Researcher: The target is Protein unc-13 homolog B-like, from Deuterostomia.

Target sequence: MSLLCVRVKKAKLQGPPDKFNAYVTLKVQNVKSTTITVRGDQPCWEQDFMFEISRLDLGLIVEVWNKGLIWDTMLGTAWIPTQKHLPFRGGGPW

Starting nanobody, numbered sequentially: QVQLVESGGGVVQPGRSLRLSCAASGSISSFYSIGWYRQAPGKQRELVASIRTGSGSTNYADSVKGRFTISRDNSKNTMYLQMNSLKPEDTAVYYCYAKAKIGNVDLDSDANYYWGQGTQVTVSS

Here is the predicted structure of the unmutated complex.
Amino acid sequence: MSLLCVRVKKAKLQGPPDKFNAYVTLKVQNVKSTTITVRGDQPCWEQDFMFEISRLDLGLIVEVWNKGLIWDTMLGTAWIPTQKHLPFRGGGPW
Amino acid sequence: QVQLVESGGGVVQPGRSLRLSCAASGSISSFYSIGWYRQAPGKQRELVASIRTGSGSTNYADSVKGRFTISRDNSKNTMYLQMNSLKPEDTAVYYCYAKAKIGNVDLDSDANYYWGQGTQVTVSS
Repeated sequence: MSLLCVRVKKAKLQGPPDKFNAYVTLKVQNVKSTTITVRGDQPCWEQDFMFEISRLDLGLIVEVWNKGLIWDTMLGTAWIPTQKHLPFRGGGPW
Repeated sequence: QVQLVESGGGVVQPGRSLRLSCAASGSISSFYSIGWYRQAPGKQRELVASIRTGSGSTNYADSVKGRFTISRDNSKNTMYLQMNSLKPEDTAVYYCYAKAKIGNVDLDSDANYYWGQGTQVTVSS
């Protein structure tokens, strides 16, 4: 049983600022956590998330989304193996 | 899977030089940027130097500009930090990092960084 702490700070997006209302989704095992949405091409969330994990080999999925009027679009995603990379030792923003 | 292993740390006198290496295992094609952070006792980690893998653009902390040079050797999956004119305030554990690509998004979070174990650099007379 391990505690994974993740801070989602900010992003820079490619495109006009009025095009974006972005949020970040973190998925660990069967748990999903999502930031608030922030308008602009340089959203700043500064949100902390904590996950209680029992299986280190499942990893962490990071998704960045743009919220739309009808549907949301994915701006990008990555799968980060937790066994080889803990966001930082002991939790927190490094 | 990506692992980062630093080497080259040690104890040196002020004014001397050290060269740090960071070897990556596995594919590095997923990186957005690579670089070095350092952490002195009782202080927060600070960015020292970075390279944007696509453009090759480099960035340095003001405290190290003109003294430190970051470079990479793609054929060896290795990056380097040449540290010249070392000062006592450069004493820290130095960590290499790699930042994962997330589409065209430059995301700053704990979730998309890979970290090495750190190598100690001590500058004292």

Modeller: The structures here are computed rather than measured, so every effect on binding is a prediction.

Researcher: What does Asp108→Trp do in the nanobody's CDR3?

Modeller: Predicted affinity is about the same, so the starting design stays. Both residues form backbone hydrogen bonds with the target's Lys9 and Lys10, a pairing that needs no particular side chain. Tryptophan gives up snug contact with Lys9 and reaches the target's Ala11 and Trp94, while the nanobody's Tyr37 and Arg45 lose Trp94. The gains and losses may cancel.

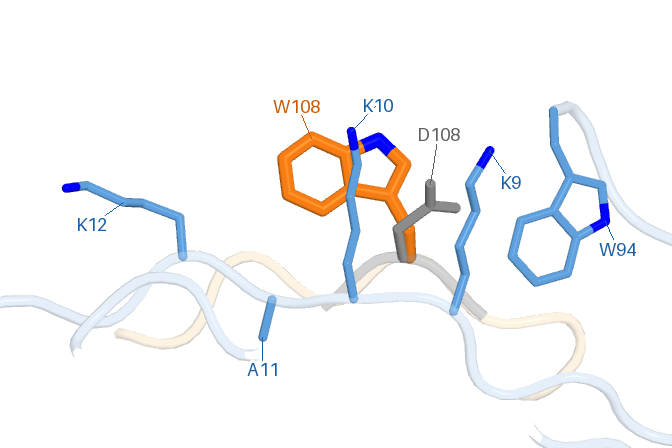
Asp108→Trp beside target Lys9, Lys10 and Trp94, with the old side chain gray, the new one orange and target residues blue. In every panel, a dashed line is a polar contact in that particular model; the description keeps to bonds found in a majority of the models.

Researcher: And Leu107→Pro, next door?

Modeller: Computed binding goes down sharply, with no reliable complex. Leucine lies in light contact with target residues including Val8, Val24, Trp45 and Val64. Proline restricts the backbone and lacks an amide hydrogen, so it may distort the stretch that pairs with the target's strand.

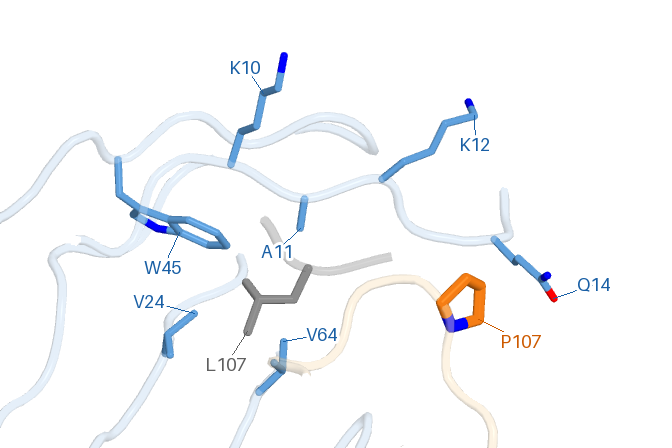
Leu107→Pro laid onto the earlier pose, near target Val24, Trp45 and Val64.

Researcher: How about Lys101→Pro + Asp108→Ser, both in CDR3?

Modeller: The pair is predicted to bind far worse. Lys101 only brushes the target's Thr77 and Ala78, while Asp108 pairs with its strand. Proline could bend the loop unfavorably, but the candidate has no dependable pose and the two effects cannot be separated.

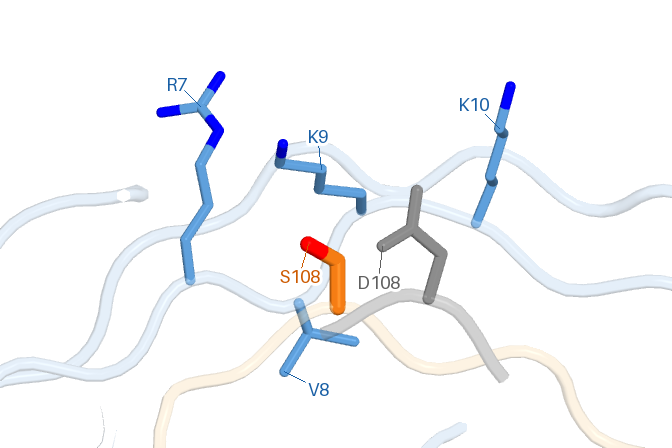
Asp108→Ser laid onto the earlier pose, beside target Lys9 and Lys10.

Researcher: What about Ala100→Met + Asp108→Tyr?

Modeller: Predicted affinity is higher, and this becomes the best design so far. In CDR3, methionine rests against the target's Ile80, which alanine only grazed. Tyr108 keeps the backbone bonds and lies against the target's Lys10, Lys12 and Trp94. An aromatic ring can suit lysine's long carbon chain, though either substitution could supply the gain.

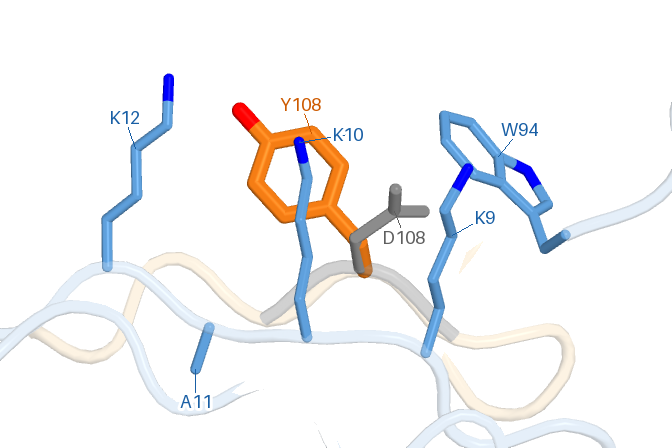
Asp108→Tyr among target Lys10, Lys12 and Trp94.

Researcher: From there, Leu107→Tyr + Tyr108→Thr + Tyr113→Phe?

Modeller: These are predicted to destabilize the complex severely, leaving no trustworthy pose. Tyrosine may be too bulky for Leu107's largely nonpolar surroundings, and threonine removes the ring beside the target's lysines. Tyr113, which touched the target's Trp94, loses only a hydroxyl. No single cause is established.

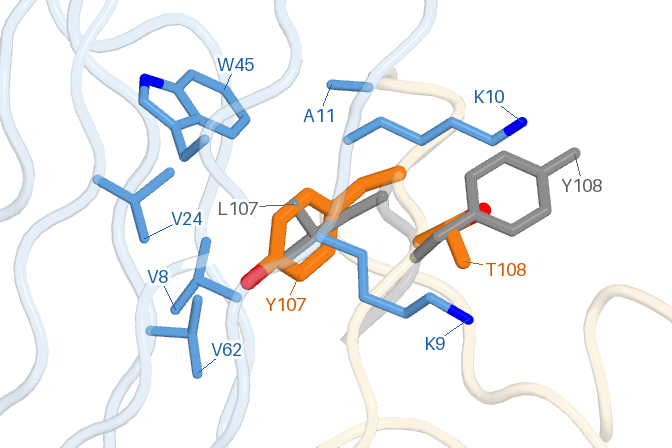
Leu107→Tyr and Tyr108→Thr, with target Val8, Lys10, Val24 and Trp45.

Researcher: What happens with Asp110→Ser + Tyr114→Arg, further along CDR3?

Modeller: Computed binding falls steeply, and no convincing complex forms. Asp110 touched the target's Val6 and hydrogen-bonded to its Arg7 backbone. Tyr114 lay against the target's Ile80 and bonded to its Pro81 backbone. Both anchors change together, and the old contacts cannot show which matters.

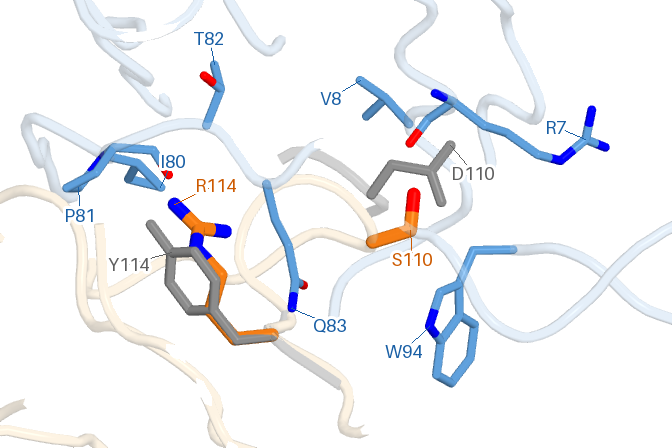
Asp110→Ser and Tyr114→Arg laid onto the earlier pose, near target Arg7, Ile80 and Pro81.

Researcher: And Tyr114→Arg alone?

Modeller: It is predicted to be harmless, with no clear gain, so the best design so far stands. Arginine keeps the hydrogen bond to the target's Pro81 backbone and trades Ile80 for Gln83. By itself, it does not account for the previous drop.

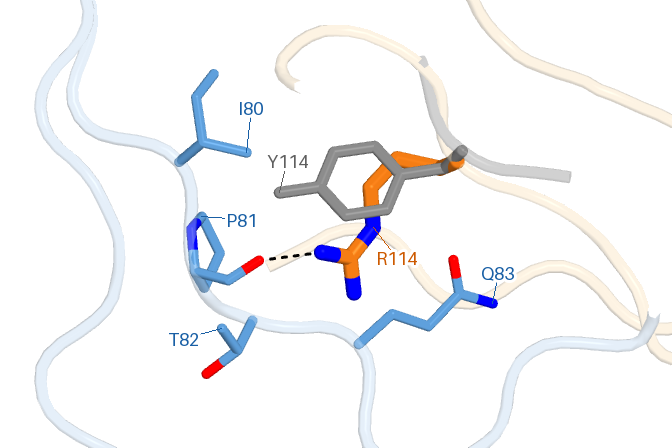
Tyr114→Arg beside target Ile80, Pro81 and Gln83.

Researcher: What of Asn104→Ala + Val105→Leu + Ala111→Gly?

Modeller: Predicted affinity is much lower, without a credible pose. CDR3's Val105 sat in a hydrophobic patch formed by the target's Leu13, Val64 and Leu75, while Asn104 and Ala111 made only glancing contact. Leucine may fit differently, or glycine may loosen the loop, but neither is tested alone.

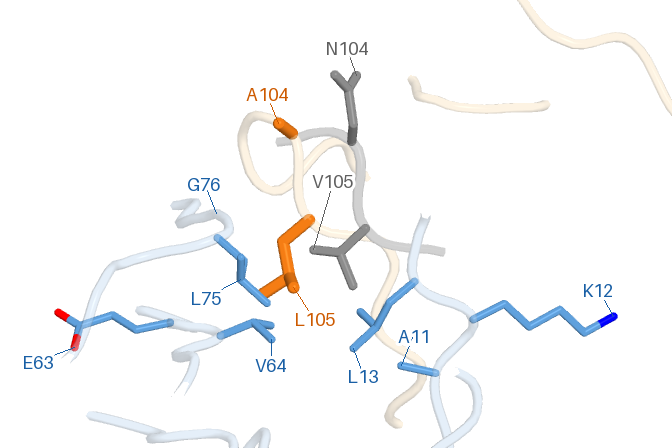
Asn104→Ala and Val105→Leu laid onto the earlier pose, near target Leu13, Val64 and Leu75.

Researcher: How does Tyr32→Asn + Met100→Ala + Tyr114→Arg fare?

Modeller: This candidate is predicted to bind better and becomes the best design so far. Position 32, in CDR1, has no steady target contact before or after. Ala100 gives up the close fit with the target's Ile80, so methionine is dispensable here. Arg114 again meets the target's Pro81 and Gln83, and the nanobody's Gln1 and Arg45 gain Pro81 and Gly92, respectively. Since arginine alone was neutral, the contacts don't clearly explain the gain.

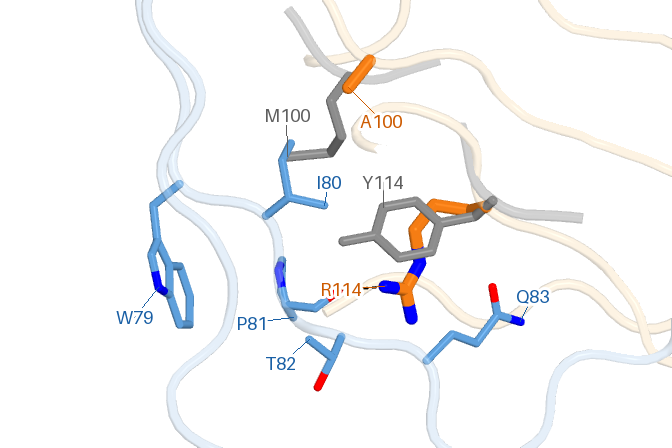
Met100→Ala and Tyr114→Arg near target Ile80, Pro81 and Gln83.

Researcher: On that design, Ile102→Leu + Gly103→Asn + Tyr108→Asn?

Modeller: The combination is predicted to be very harmful, and its placement is uncertain. Ile102 fitted against the target's Val62, Gly76 and Thr77, with Gly103 close by. Altered branching, lost glycine flexibility or removal of the ring at 108 could each contribute.

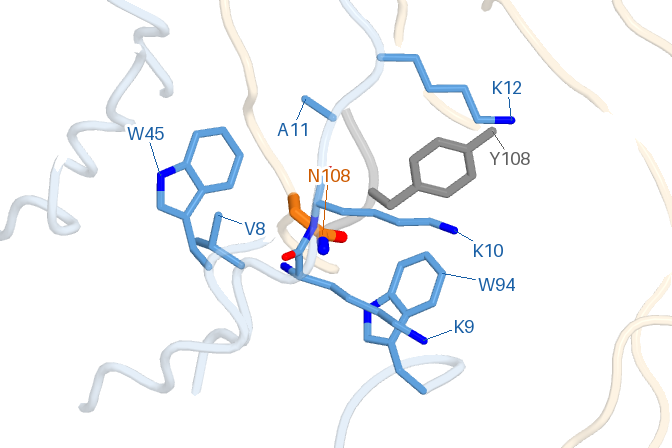
Tyr108→Asn laid onto the earlier pose, near target Lys10, Lys12 and Trp94.

Researcher: What does Arg114→His do?

Modeller: Computed binding goes down a long way. Histidine touches the target's Ile80 and Pro81 but loses the Pro81 hydrogen bond and the Gln83 contact. The framework's Tyr95 also leaves the target's Pro87 and Phe88. Histidine may be too short to make the bond that both tyrosine and arginine can reach.

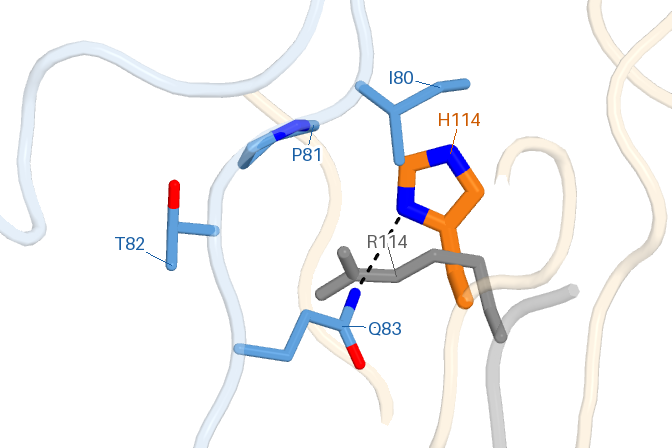
Arg114→His beside target Ile80, Pro81 and Gln83.

Researcher: And Val105→Phe + Tyr108→Glu + Arg114→Thr?

Modeller: Together they are predicted to bind much worse. Phe105 touches the same hydrophobic patch as valine, and Glu108 keeps the backbone pairing while adding a salt bridge to the target's Lys10. Threonine, however, loses the bond to the target's Pro81 and only skims that region. This fits a need for reach at 114, though all three may contribute.

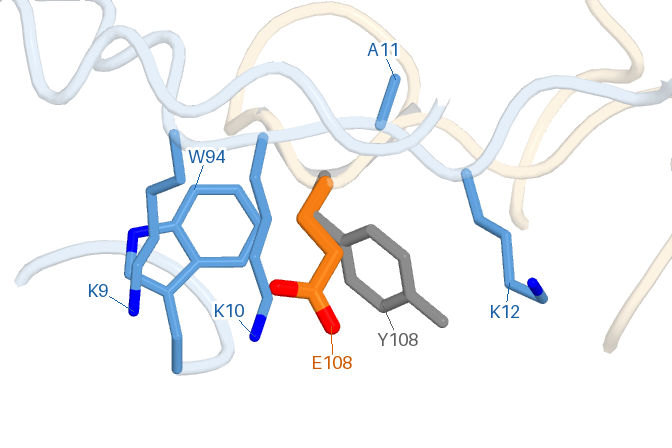
Tyr108→Glu beside target Lys9, Lys10 and Trp94.

Researcher: What about Asp110→Glu + Arg114→Thr?

Modeller: Again, predicted affinity is far lower. Glutamate keeps the hydrogen bonds to the target's Arg7 backbone but loses aspartate's close fit against Val6 and Arg7 and its bond to Gly92. Threonine once more misses the Pro81 bond. Either loss could be responsible.

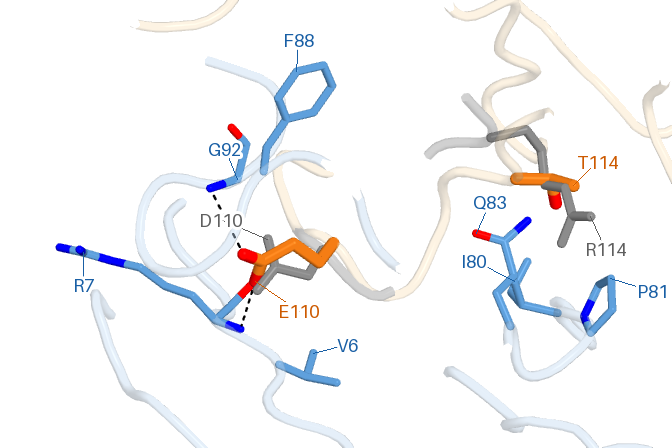
Asp110→Glu and Arg114→Thr near target Val6, Arg7, Pro81 and Gln83.

Researcher: And Asp110→Ser by itself?

Modeller: It is predicted to be helpful and gives the new best design so far. Serine keeps the bonds to the target's Arg7, bonds to its Gly90 backbone in place of Gly92, and nestles against Gly91. The framework's Trp115 gains a bond to Gly91 and contact with Gly92. A small polar residue may let this glycine-rich loop settle closer. Yet Ser110 with Arg114 fared badly when Tyr32 and Met100 were present, so the benefit appears to depend on context.

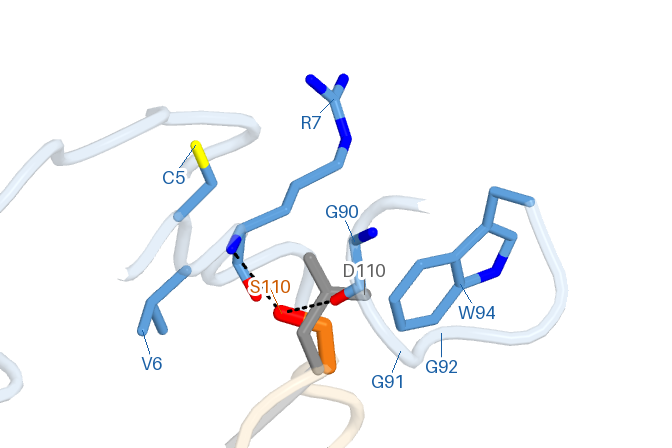
Asp110→Ser beside target Arg7, Gly90, Gly91 and Gly92.

Researcher: With serine in place, what does Tyr113→Val do?

Modeller: It is predicted to destabilize the complex. Valine still touches the target's Pro93 and Trp94, and the framework's Tyr37 gains a bond to Pro93. However, the nanobody's Ser110 and Trp115 lose their bonds to Gly90 and Gly91. The larger ring may help hold that target loop in position.

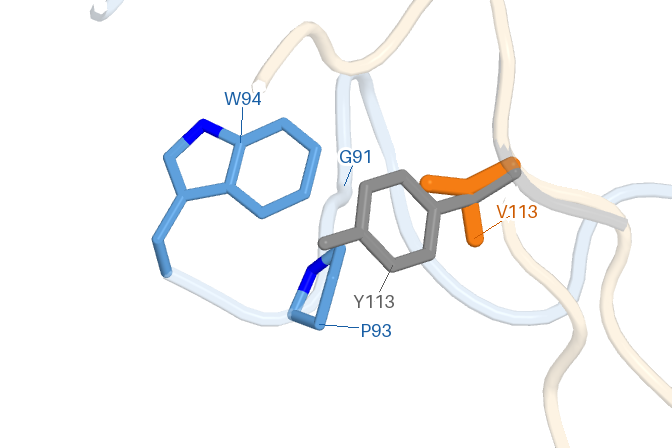
Tyr113→Val beside target Gly91, Pro93 and Trp94.

Researcher: How about Ile102→Leu + Leu107→Tyr + Asn112→Tyr?

Modeller: Computed binding drops heavily, and no reliable pose emerges. The candidate reshapes the side chain against the target's Val62, enlarges the one near Val24 and Trp45, and adds a ring where Asn112 just grazed Ile80. Crowding is plausible, but cannot be assigned to one substitution.

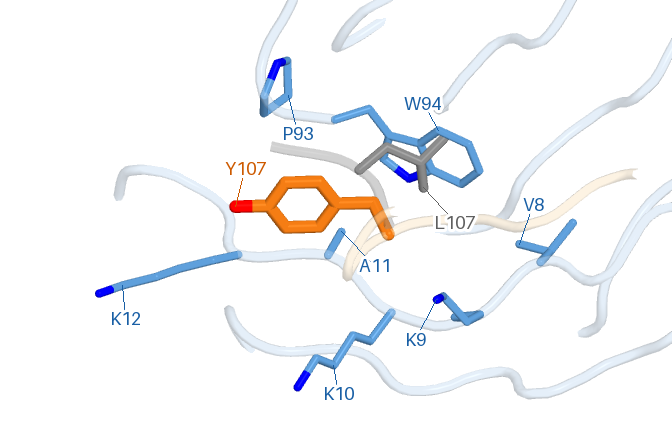
Leu107→Tyr with target Val8, Lys10, Ala11 and Trp94.

Researcher: Which design is best overall?

Modeller: The one carrying Tyr32→Asn + Asp108→Tyr + Asp110→Ser + Tyr114→Arg. It is predicted to bind far better than the start, with a confidently modelled interface.

Final sequence: QVQLVESGGGVVQPGRSLRLSCAASGSISSFNSIGWYRQAPGKQRELVASIRTGSGSTNYADSVKGRFTISRDNSKNTMYLQMNSLKPEDTAVYYCYAKAKIGNVDLYSSANYRWGQGTQVTVSS

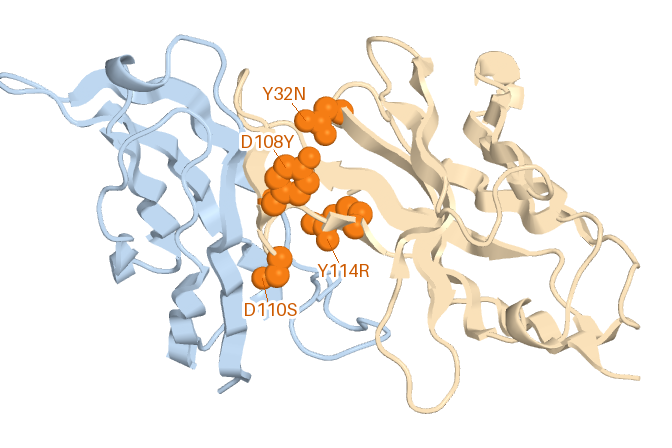
The final complex, with the target pale blue, the nanobody pale orange and side chains that differ from the start as orange spheres.

Researcher: What does this target want from a binder?

Modeller: The predictions favor a CDR3 whose residues 106, 108 and 110 pair through their backbones with the target's Arg7 to Lys12 strand. Tyrosine suits 108, though its benefit is never isolated, and small, polar serine suits 110 in the final setting. Position 114 appears to need a long hydrogen-bond donor that reaches the target's Pro81. The nanobody's Tyr113, together with framework Tyr37, Arg45, Tyr95 and Trp115, supplies large side chains against the target's loop from Pro87 to Trp94.

They also favor keeping the aliphatic Ile102, Val105 and Leu107 by the target's hydrophobic surface, although 102 and 105 change only in combinations. The clearest things to avoid are proline at 107, valine at 113 and histidine at 114. Tyrosine at 107 and threonine at 114 are also suspect, since every candidate carrying either is predicted to bind far worse.